# Side-chain replacements in a minibinder against a nuclease

The target was a nuclease from Pseudomonadota.

Target sequence: MIATIFLLAAAAPMPGADALDPARAGKIRCIGPDTRARTCATMVRYTVHEDDRFEAVVTGVVSTEPMILIEYQTSGRIEDGAVCSTVRPVDFKSGKLSKDGAPLAPAVETSIRERLMLALQPLAGRKRCYRDKVDGDGIVSDIVIDGLVRADMNQRVLWVSPEDGWAPGM

Starting minibinder: MDFEEIVKGMDEEDRISLLEMQFRIQMPKHAKDFVKEVRKLKKETKGLSKEERAKIIKEGLRKFLEKVNS

All structures and binding effects described here came from prediction, and none was measured.

## 1. Lysine in place of Pro28

The binder's Pro28, at the start of helix 3, rested against target Met153 and Gln155. Lysine was predicted to impair binding severely. No reliable pose emerged, perhaps because a long, charged side chain could not fit where the compact ring had sat.

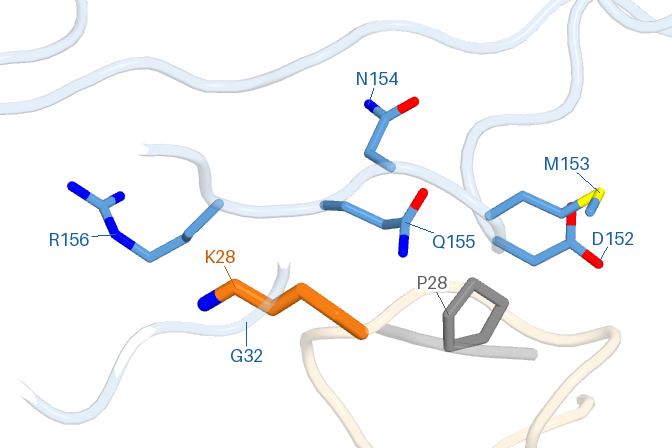
Lysine (orange) in place of Pro28 (gray), overlaid on the earlier pose, with target residues including Met153 and Gln155 in blue. Only one of the repeated predictions is pictured each time, with dashes for its possible hydrogen bonds; only those that persist from model to model count as bonds in the text.

## 2. Arginine in place of Lys42

Lys42, in binder helix 3, formed a salt bridge with Glu65 in a target loop. The modelled interface improved greatly, and this mutant became the current lead. Arginine kept the bridge, while binder Glu20 gained contact with target Ser63. The broad guanidinium group may have paired with the carboxylate more favorably than lysine's amine.

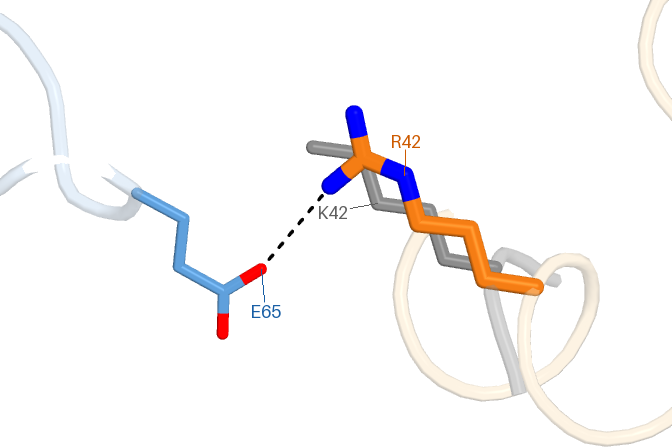
Arginine in place of Lys42, with target Glu65.

## 3. Leucine in place of Gln22

Gln22, in binder helix 2, lay against Ala119 on a target helix. Predicted binding was sharply reduced. Leucine still touched Ala119 and binder Met1 reached target Pro122, but a backbone hydrogen bond between binder Lys29 and target Asp152 disappeared. The local contacts did not explain so large a loss.

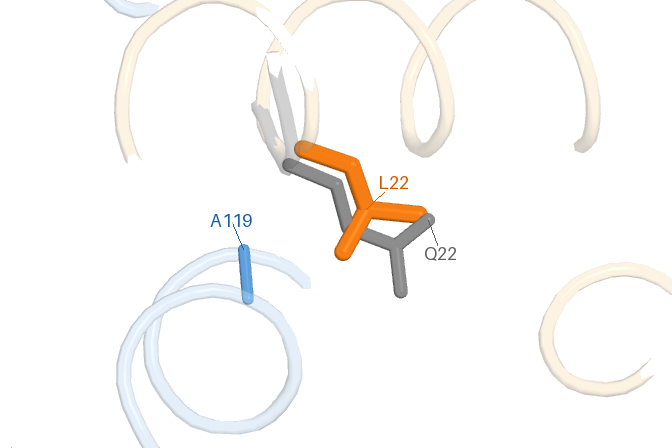
Leucine in place of Gln22, with target Ala119.

## 4. Threonine in place of Asp14, isoleucine in place of Met21

In binder helix 2, Asp14 formed a salt bridge with target Arg115, and Met21 touched target Arg115 and Leu116. Predicted binding was essentially unchanged, and neither replacement was kept. Threonine touched Arg115 without the bridge, while isoleucine added target Val62. Either both changes mattered little or their effects cancelled.

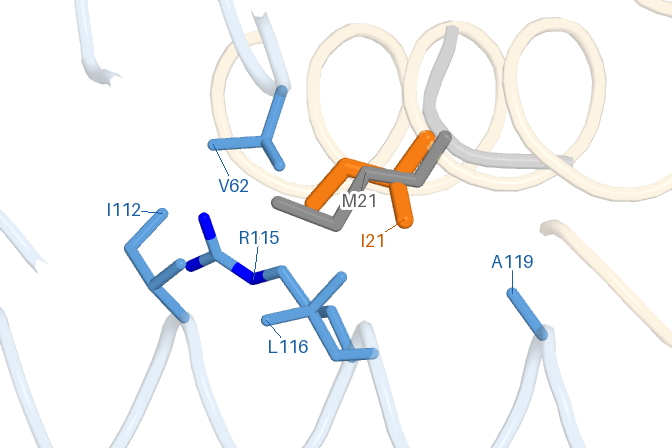
Isoleucine in place of Met21, with target Val62, Arg115 and Leu116.

## 5. Histidine in place of Gln26, arginine in place of Lys67

Gln26, ending binder helix 2, hydrogen-bonded to the backbone of target Ala119, touched target Pro122, and bonded through its own backbone to target Arg150. Lys67, in binder helix 4, had no consistent partner. The pair was predicted to improve binding, and both joined Arg42 in the current lead.

Histidine kept the Ala119 and Pro122 contacts and added target Leu123, although the Arg150 bond and contacts with target Asp152 were lost. Its ring plausibly combined packing with hydrogen bonding, but neither replacement was tested alone.

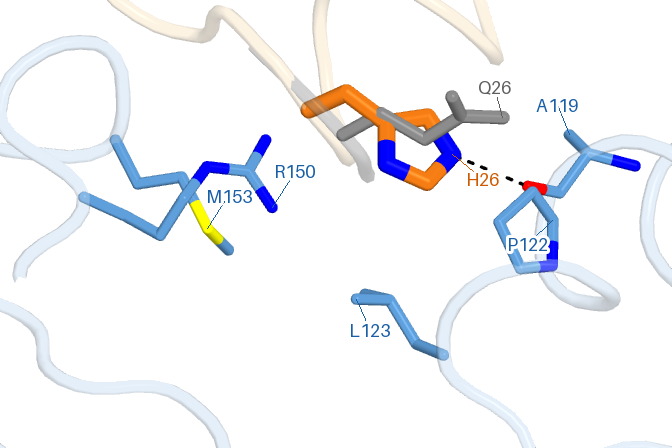
Histidine in place of Gln26, with target Ala119, Pro122, Leu123 and Arg150.

## 6. Threonine in place of Glu20, tyrosine in place of Ile25

In binder helix 2, Glu20 touched target Ser63 and hydrogen-bonded to both the backbone and side chain of target Thr64. Binder Ile25 sat against target Ala119 and Leu120. The modelled interface deteriorated badly. Threonine only grazed target Val62, tyrosine traded Ala119 for target Leu116, and binder Ser17 let go of target Arg115. Lost hydrogen bonds and aromatic bulk could both have contributed.

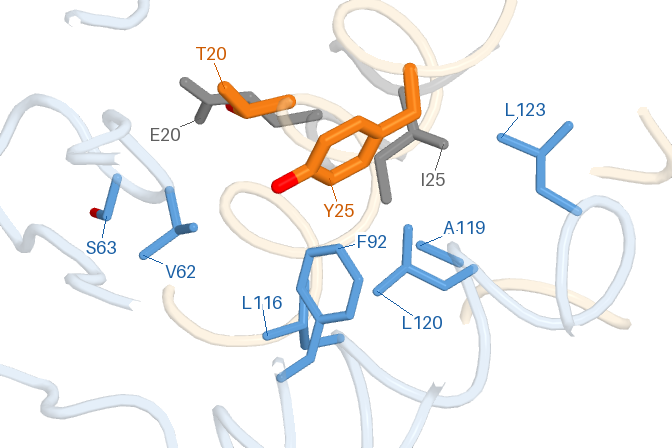
Threonine in place of Glu20 and tyrosine in place of Ile25, with target Val62, Ser63, Leu116 and Leu120.

## 7. Arginine in place of Glu20, tyrosine in place of Pro28

Binder Glu20 held target Ser63 and Thr64, while binder Pro28 met target Met153 and Gln155. This mutant was expected to be a far weaker binder. It could not be placed with confidence. Reversing the charge of a hydrogen-bond acceptor or crowding the proline site might each have been enough.

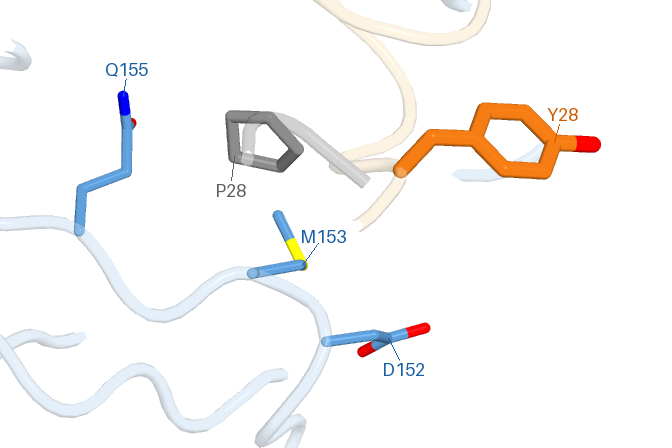
Tyrosine in place of Pro28, overlaid on the earlier pose, with target Asp152, Met153 and Gln155.

## 8. Leucine in place of Gln22, glutamine in place of Arg24

Binder Gln22 touched target Ala119, and Arg24, on the same binder helix, lay along target strand residues Val61 and Val62 and hydrogen-bonded to target Thr64. Predicted binding stayed about level, and the current lead stood. Leucine kept Ala119, while glutamine turned to target Met170. Leucine's earlier penalty did not reappear, suggesting that it depended on the surrounding sequence.

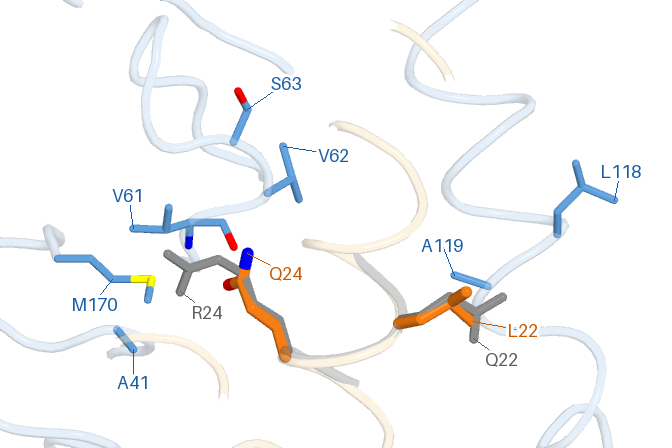
Leucine in place of Gln22 and glutamine in place of Arg24, with target Val61, Val62, Ala119 and Met170.

## 9. Threonine in place of Ile25, tyrosine in place of Lys29

Binder Ile25 covered target Ala119 and Leu120, whereas Lys29, in binder helix 3, only brushed target Asp152 and Asn154. Together the replacements were predicted to impair binding greatly. Threonine retained only Leu120, and tyrosine scarcely reached Asn154. A smaller, polar residue on a hydrophobic patch was the likelier cause, though it was not isolated.

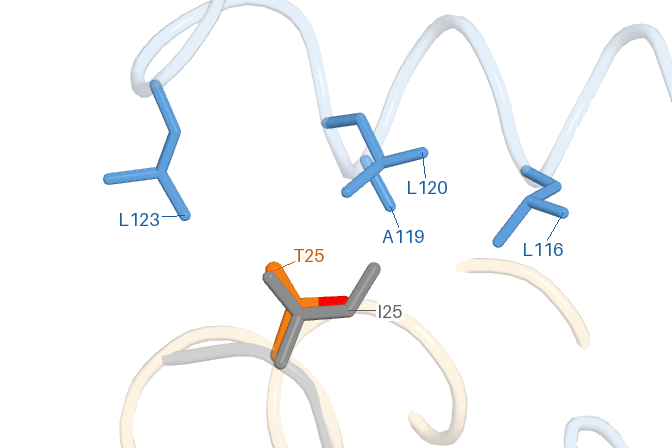
Threonine in place of Ile25, with target Leu116, Ala119, Leu120 and Leu123.

## 10. Phenylalanine in place of Pro28, arginine in place of Lys29

Binder Pro28 contacted target Met153 and Gln155, and its neighbor Lys29 skimmed target Asp152 and Asn154. Predicted binding was drastically reduced. As with both earlier mutants carrying a large residue at position 28, no trustworthy pose was found, which suggested a need for proline's small size or backbone constraint.

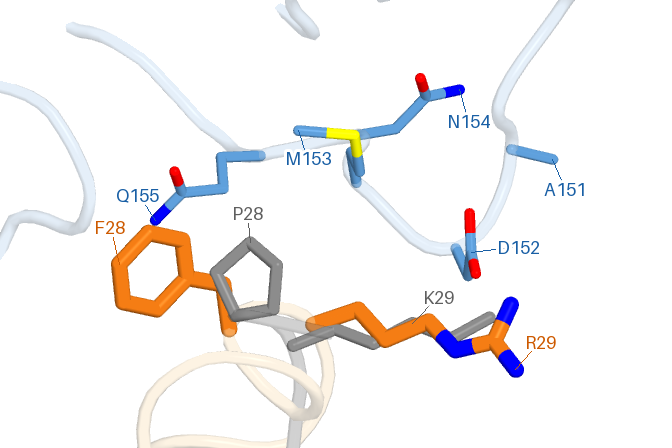
Phenylalanine in place of Pro28 and arginine in place of Lys29, overlaid on the earlier pose, with target Ala151 through Gln155.

## 11. Alanine in place of Glu20, methionine in place of Ile25

Binder Glu20 hydrogen-bonded to target Thr64, and binder Ile25 leaned on target Ala119 and Leu120. A much weaker binder was expected. Methionine preserved both hydrophobic partners, but alanine made no lasting contact, and binder Arg24 also lost its bond to Thr64. Releasing that target loop probably hurt, although methionine's flexibility may have added a cost.

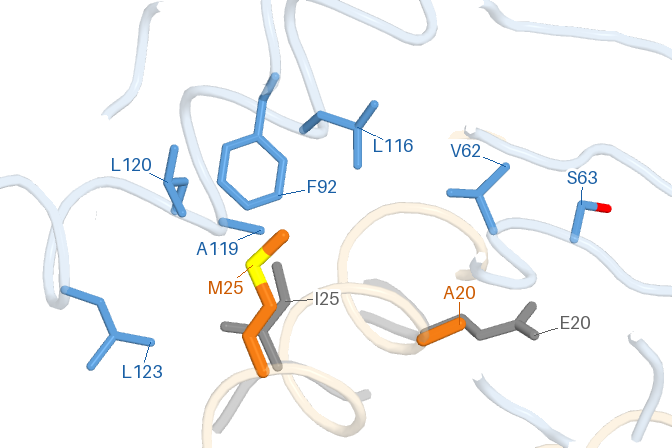
Alanine in place of Glu20 and methionine in place of Ile25, with target Val62, Ser63, Ala119 and Leu120.

## 12. Leucine in place of Lys29

Binder Lys29 made only glancing contact with target Asp152 and Asn154. The modelled interface neither improved nor deteriorated appreciably, so the replacement was not carried forward. Leucine settled against target Asn154 and Gln155, and binder Lys32 bonded to the backbone of target Pro33. Added contacts alone were evidently no guarantee of a gain.

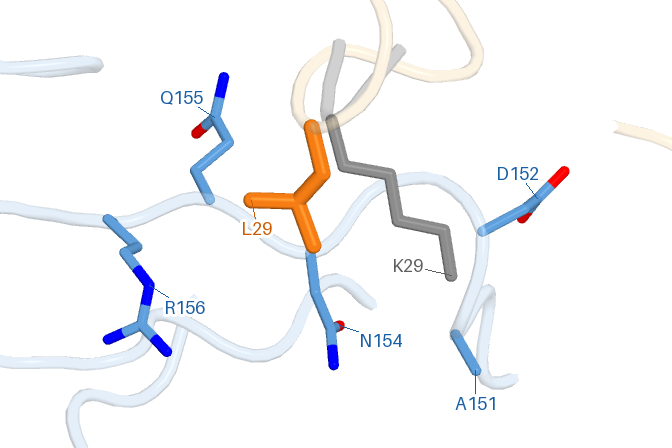
Leucine in place of Lys29, with target Asp152, Asn154 and Gln155.

## 13. Isoleucine in place of Glu20

Binder Glu20 met target Ser63 and Thr64, where a strand gave way to a loop. Isoleucine was predicted to impair binding. It hardly reached target Val62 and Thr64, and binder Arg24 shifted toward target Ala41 and Thr42. This single replacement showed that glutamate mattered in the model, probably because its carboxylate accepted hydrogen bonds that a hydrocarbon could not.

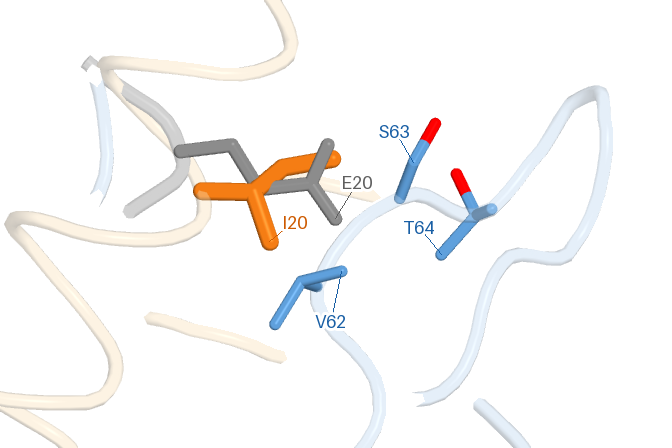
Isoleucine in place of Glu20, with target Val62, Ser63 and Thr64.

## 14. Leucine in place of both Gln22 and Lys29

Binder Gln22 rested on target Ala119, and binder Lys29 lay loosely beside target Asp152 and Asn154. The mutant was expected to be a stronger binder, and both leucines entered the current lead. Leu22 kept Ala119, Leu29 met Asn154, and binder Met1 gained target Pro122. Neither leucine had helped alone, so the benefit seemed to depend on their combination in this background. The contacts did not reveal why.

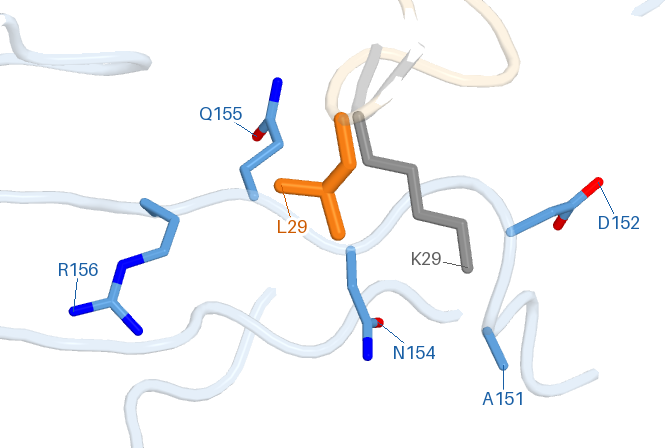
Leucine in place of Lys29, with target Asp152, Asn154 and Arg156.

## 15. Glutamine in place of His26, lysine in place of Leu29

Binder His26 engaged target Ala119, Pro122 and Leu123, and binder Leu29 touched target Asn154. With the two starting residues restored, predicted binding was greatly reduced, and no dependable pose remained. Apart from Arg67, this sequence matched mutant 3, reinforcing the inference that Leu22 needed suitable neighbors.

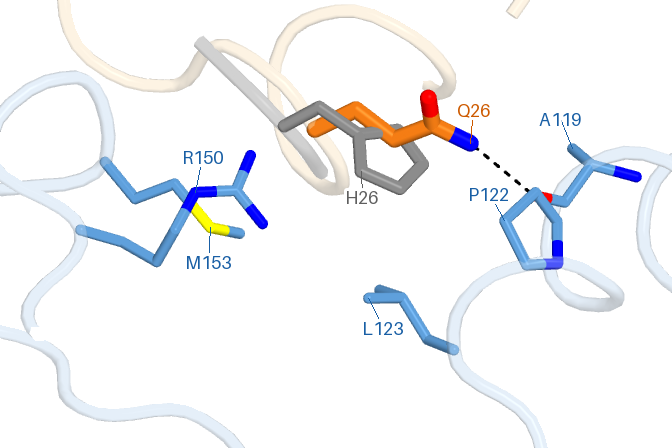
Glutamine in place of His26, with target Ala119, Pro122 and Leu123.

## 16. Glutamine in place of Arg24, tyrosine in place of Met27

Binder Arg24 touched target Val61 and hydrogen-bonded to target Thr64, while Met27, in a binder loop, grazed target Asp152. The modelled interface deteriorated. Glutamine bonded to the Val61 backbone and met target Met170, and tyrosine lay against Asp152. Losing the Thr64 bond may have mattered, but Gln24 had been tolerated in mutant 8, so the cause remained uncertain.

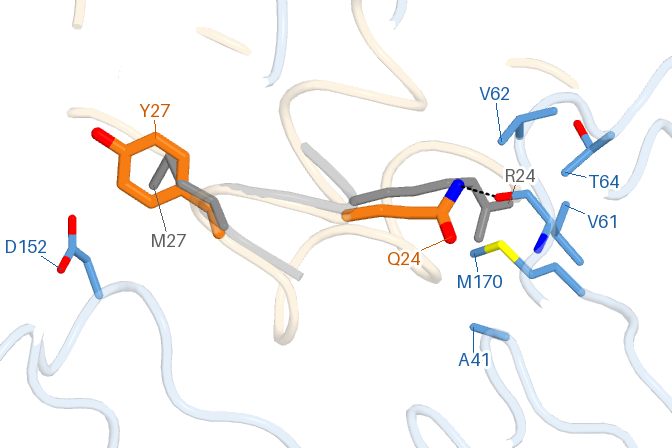
Glutamine in place of Arg24 and tyrosine in place of Met27, with target Val61, Thr64, Asp152 and Met170.

## 17. Isoleucine in place of Leu18, alanine in place of Val35

Leu18, in binder helix 2, spanned target Arg115, Leu118 and Ala119. Val35, in binder helix 3, touched target Thr64 and Met170. Predicted binding was strongly reduced. Isoleucine lost Ala119, and alanine held neither of valine's partners. Poorer packing at either site or both was a reasonable explanation.

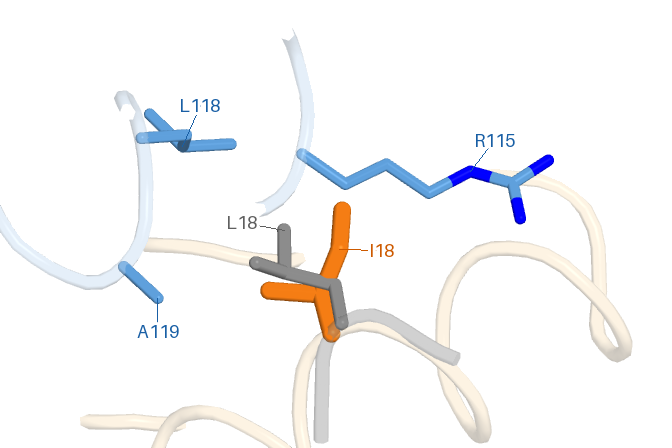
Isoleucine in place of Leu18, with target Arg115, Leu118 and Ala119.

## 18. Phenylalanine in place of both His26 and Arg39

Binder His26 bonded to the backbone of target Ala119 and touched target Pro122 and Leu123. Arg39, in binder helix 3, formed a salt bridge with target Glu65. This mutant was expected to be a much weaker binder. Phe26 retained only Leu123, and Phe39 found no stable partner. Nonpolar rings could supply neither the hydrogen bond nor the salt bridge, and either loss might have been responsible.

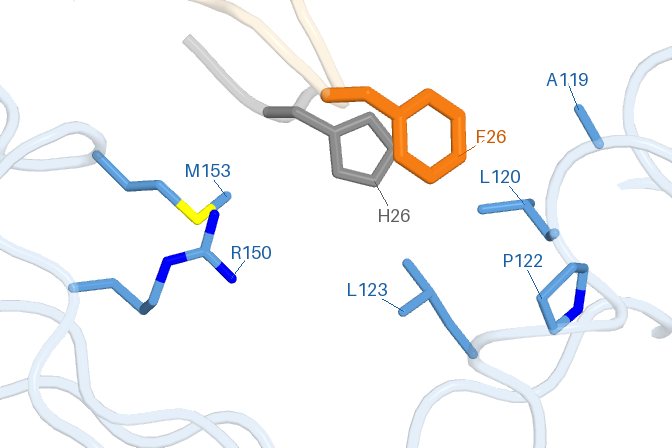
Phenylalanine in place of His26, with target Ala119, Pro122 and Leu123.

## What the predictions favored

The best design overall was mutant 14, predicted to bind far better than the start. It carried leucine in place of Gln22 and Lys29, histidine in place of Gln26, and arginine in place of Lys42 and Lys67.

Final minibinder: MDFEEIVKGMDEEDRISLLEMLFRIHMPLHAKDFVKEVRKLRKETKGLSKEERAKIIKEGLRKFLERVNS

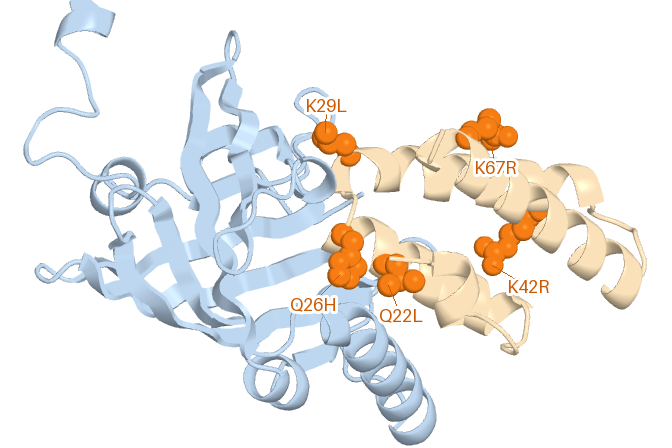
The final complex, with the target pale blue, the binder pale orange and the side chains that differ from the start as orange spheres.

Binder helix 2 carried most of the interface. Against the target helix running through Arg115 and Leu123, the predictions favored aliphatic packing from binder Leu18, Met21 and Ile25, with a hydrogen-bonding ring, histidine, at position 26. Binder Asp14 and Ser17 gave target Arg115 polar partners, though the salt bridge was dispensable in one double mutant.

At target Thr64 and Glu65, the predictions favored polar side chains: glutamate at binder position 20 to accept hydrogen bonds, and arginines at 24, 39 and 42. Arg42 brought a large predicted gain, although it was not among the final design's contacts. Helix 3 also fared best with proline at 28 and valine at 35, while the leucines at 22 and 29 were favored as a pair alongside His26.

The clearest things to avoid were large residues at binder position 28 and loss of the carboxylate at 20. Paired replacements also argued, less directly, against reshaping Leu18 or Ile25, shrinking Val35, and putting nonpolar rings at positions 26 and 39.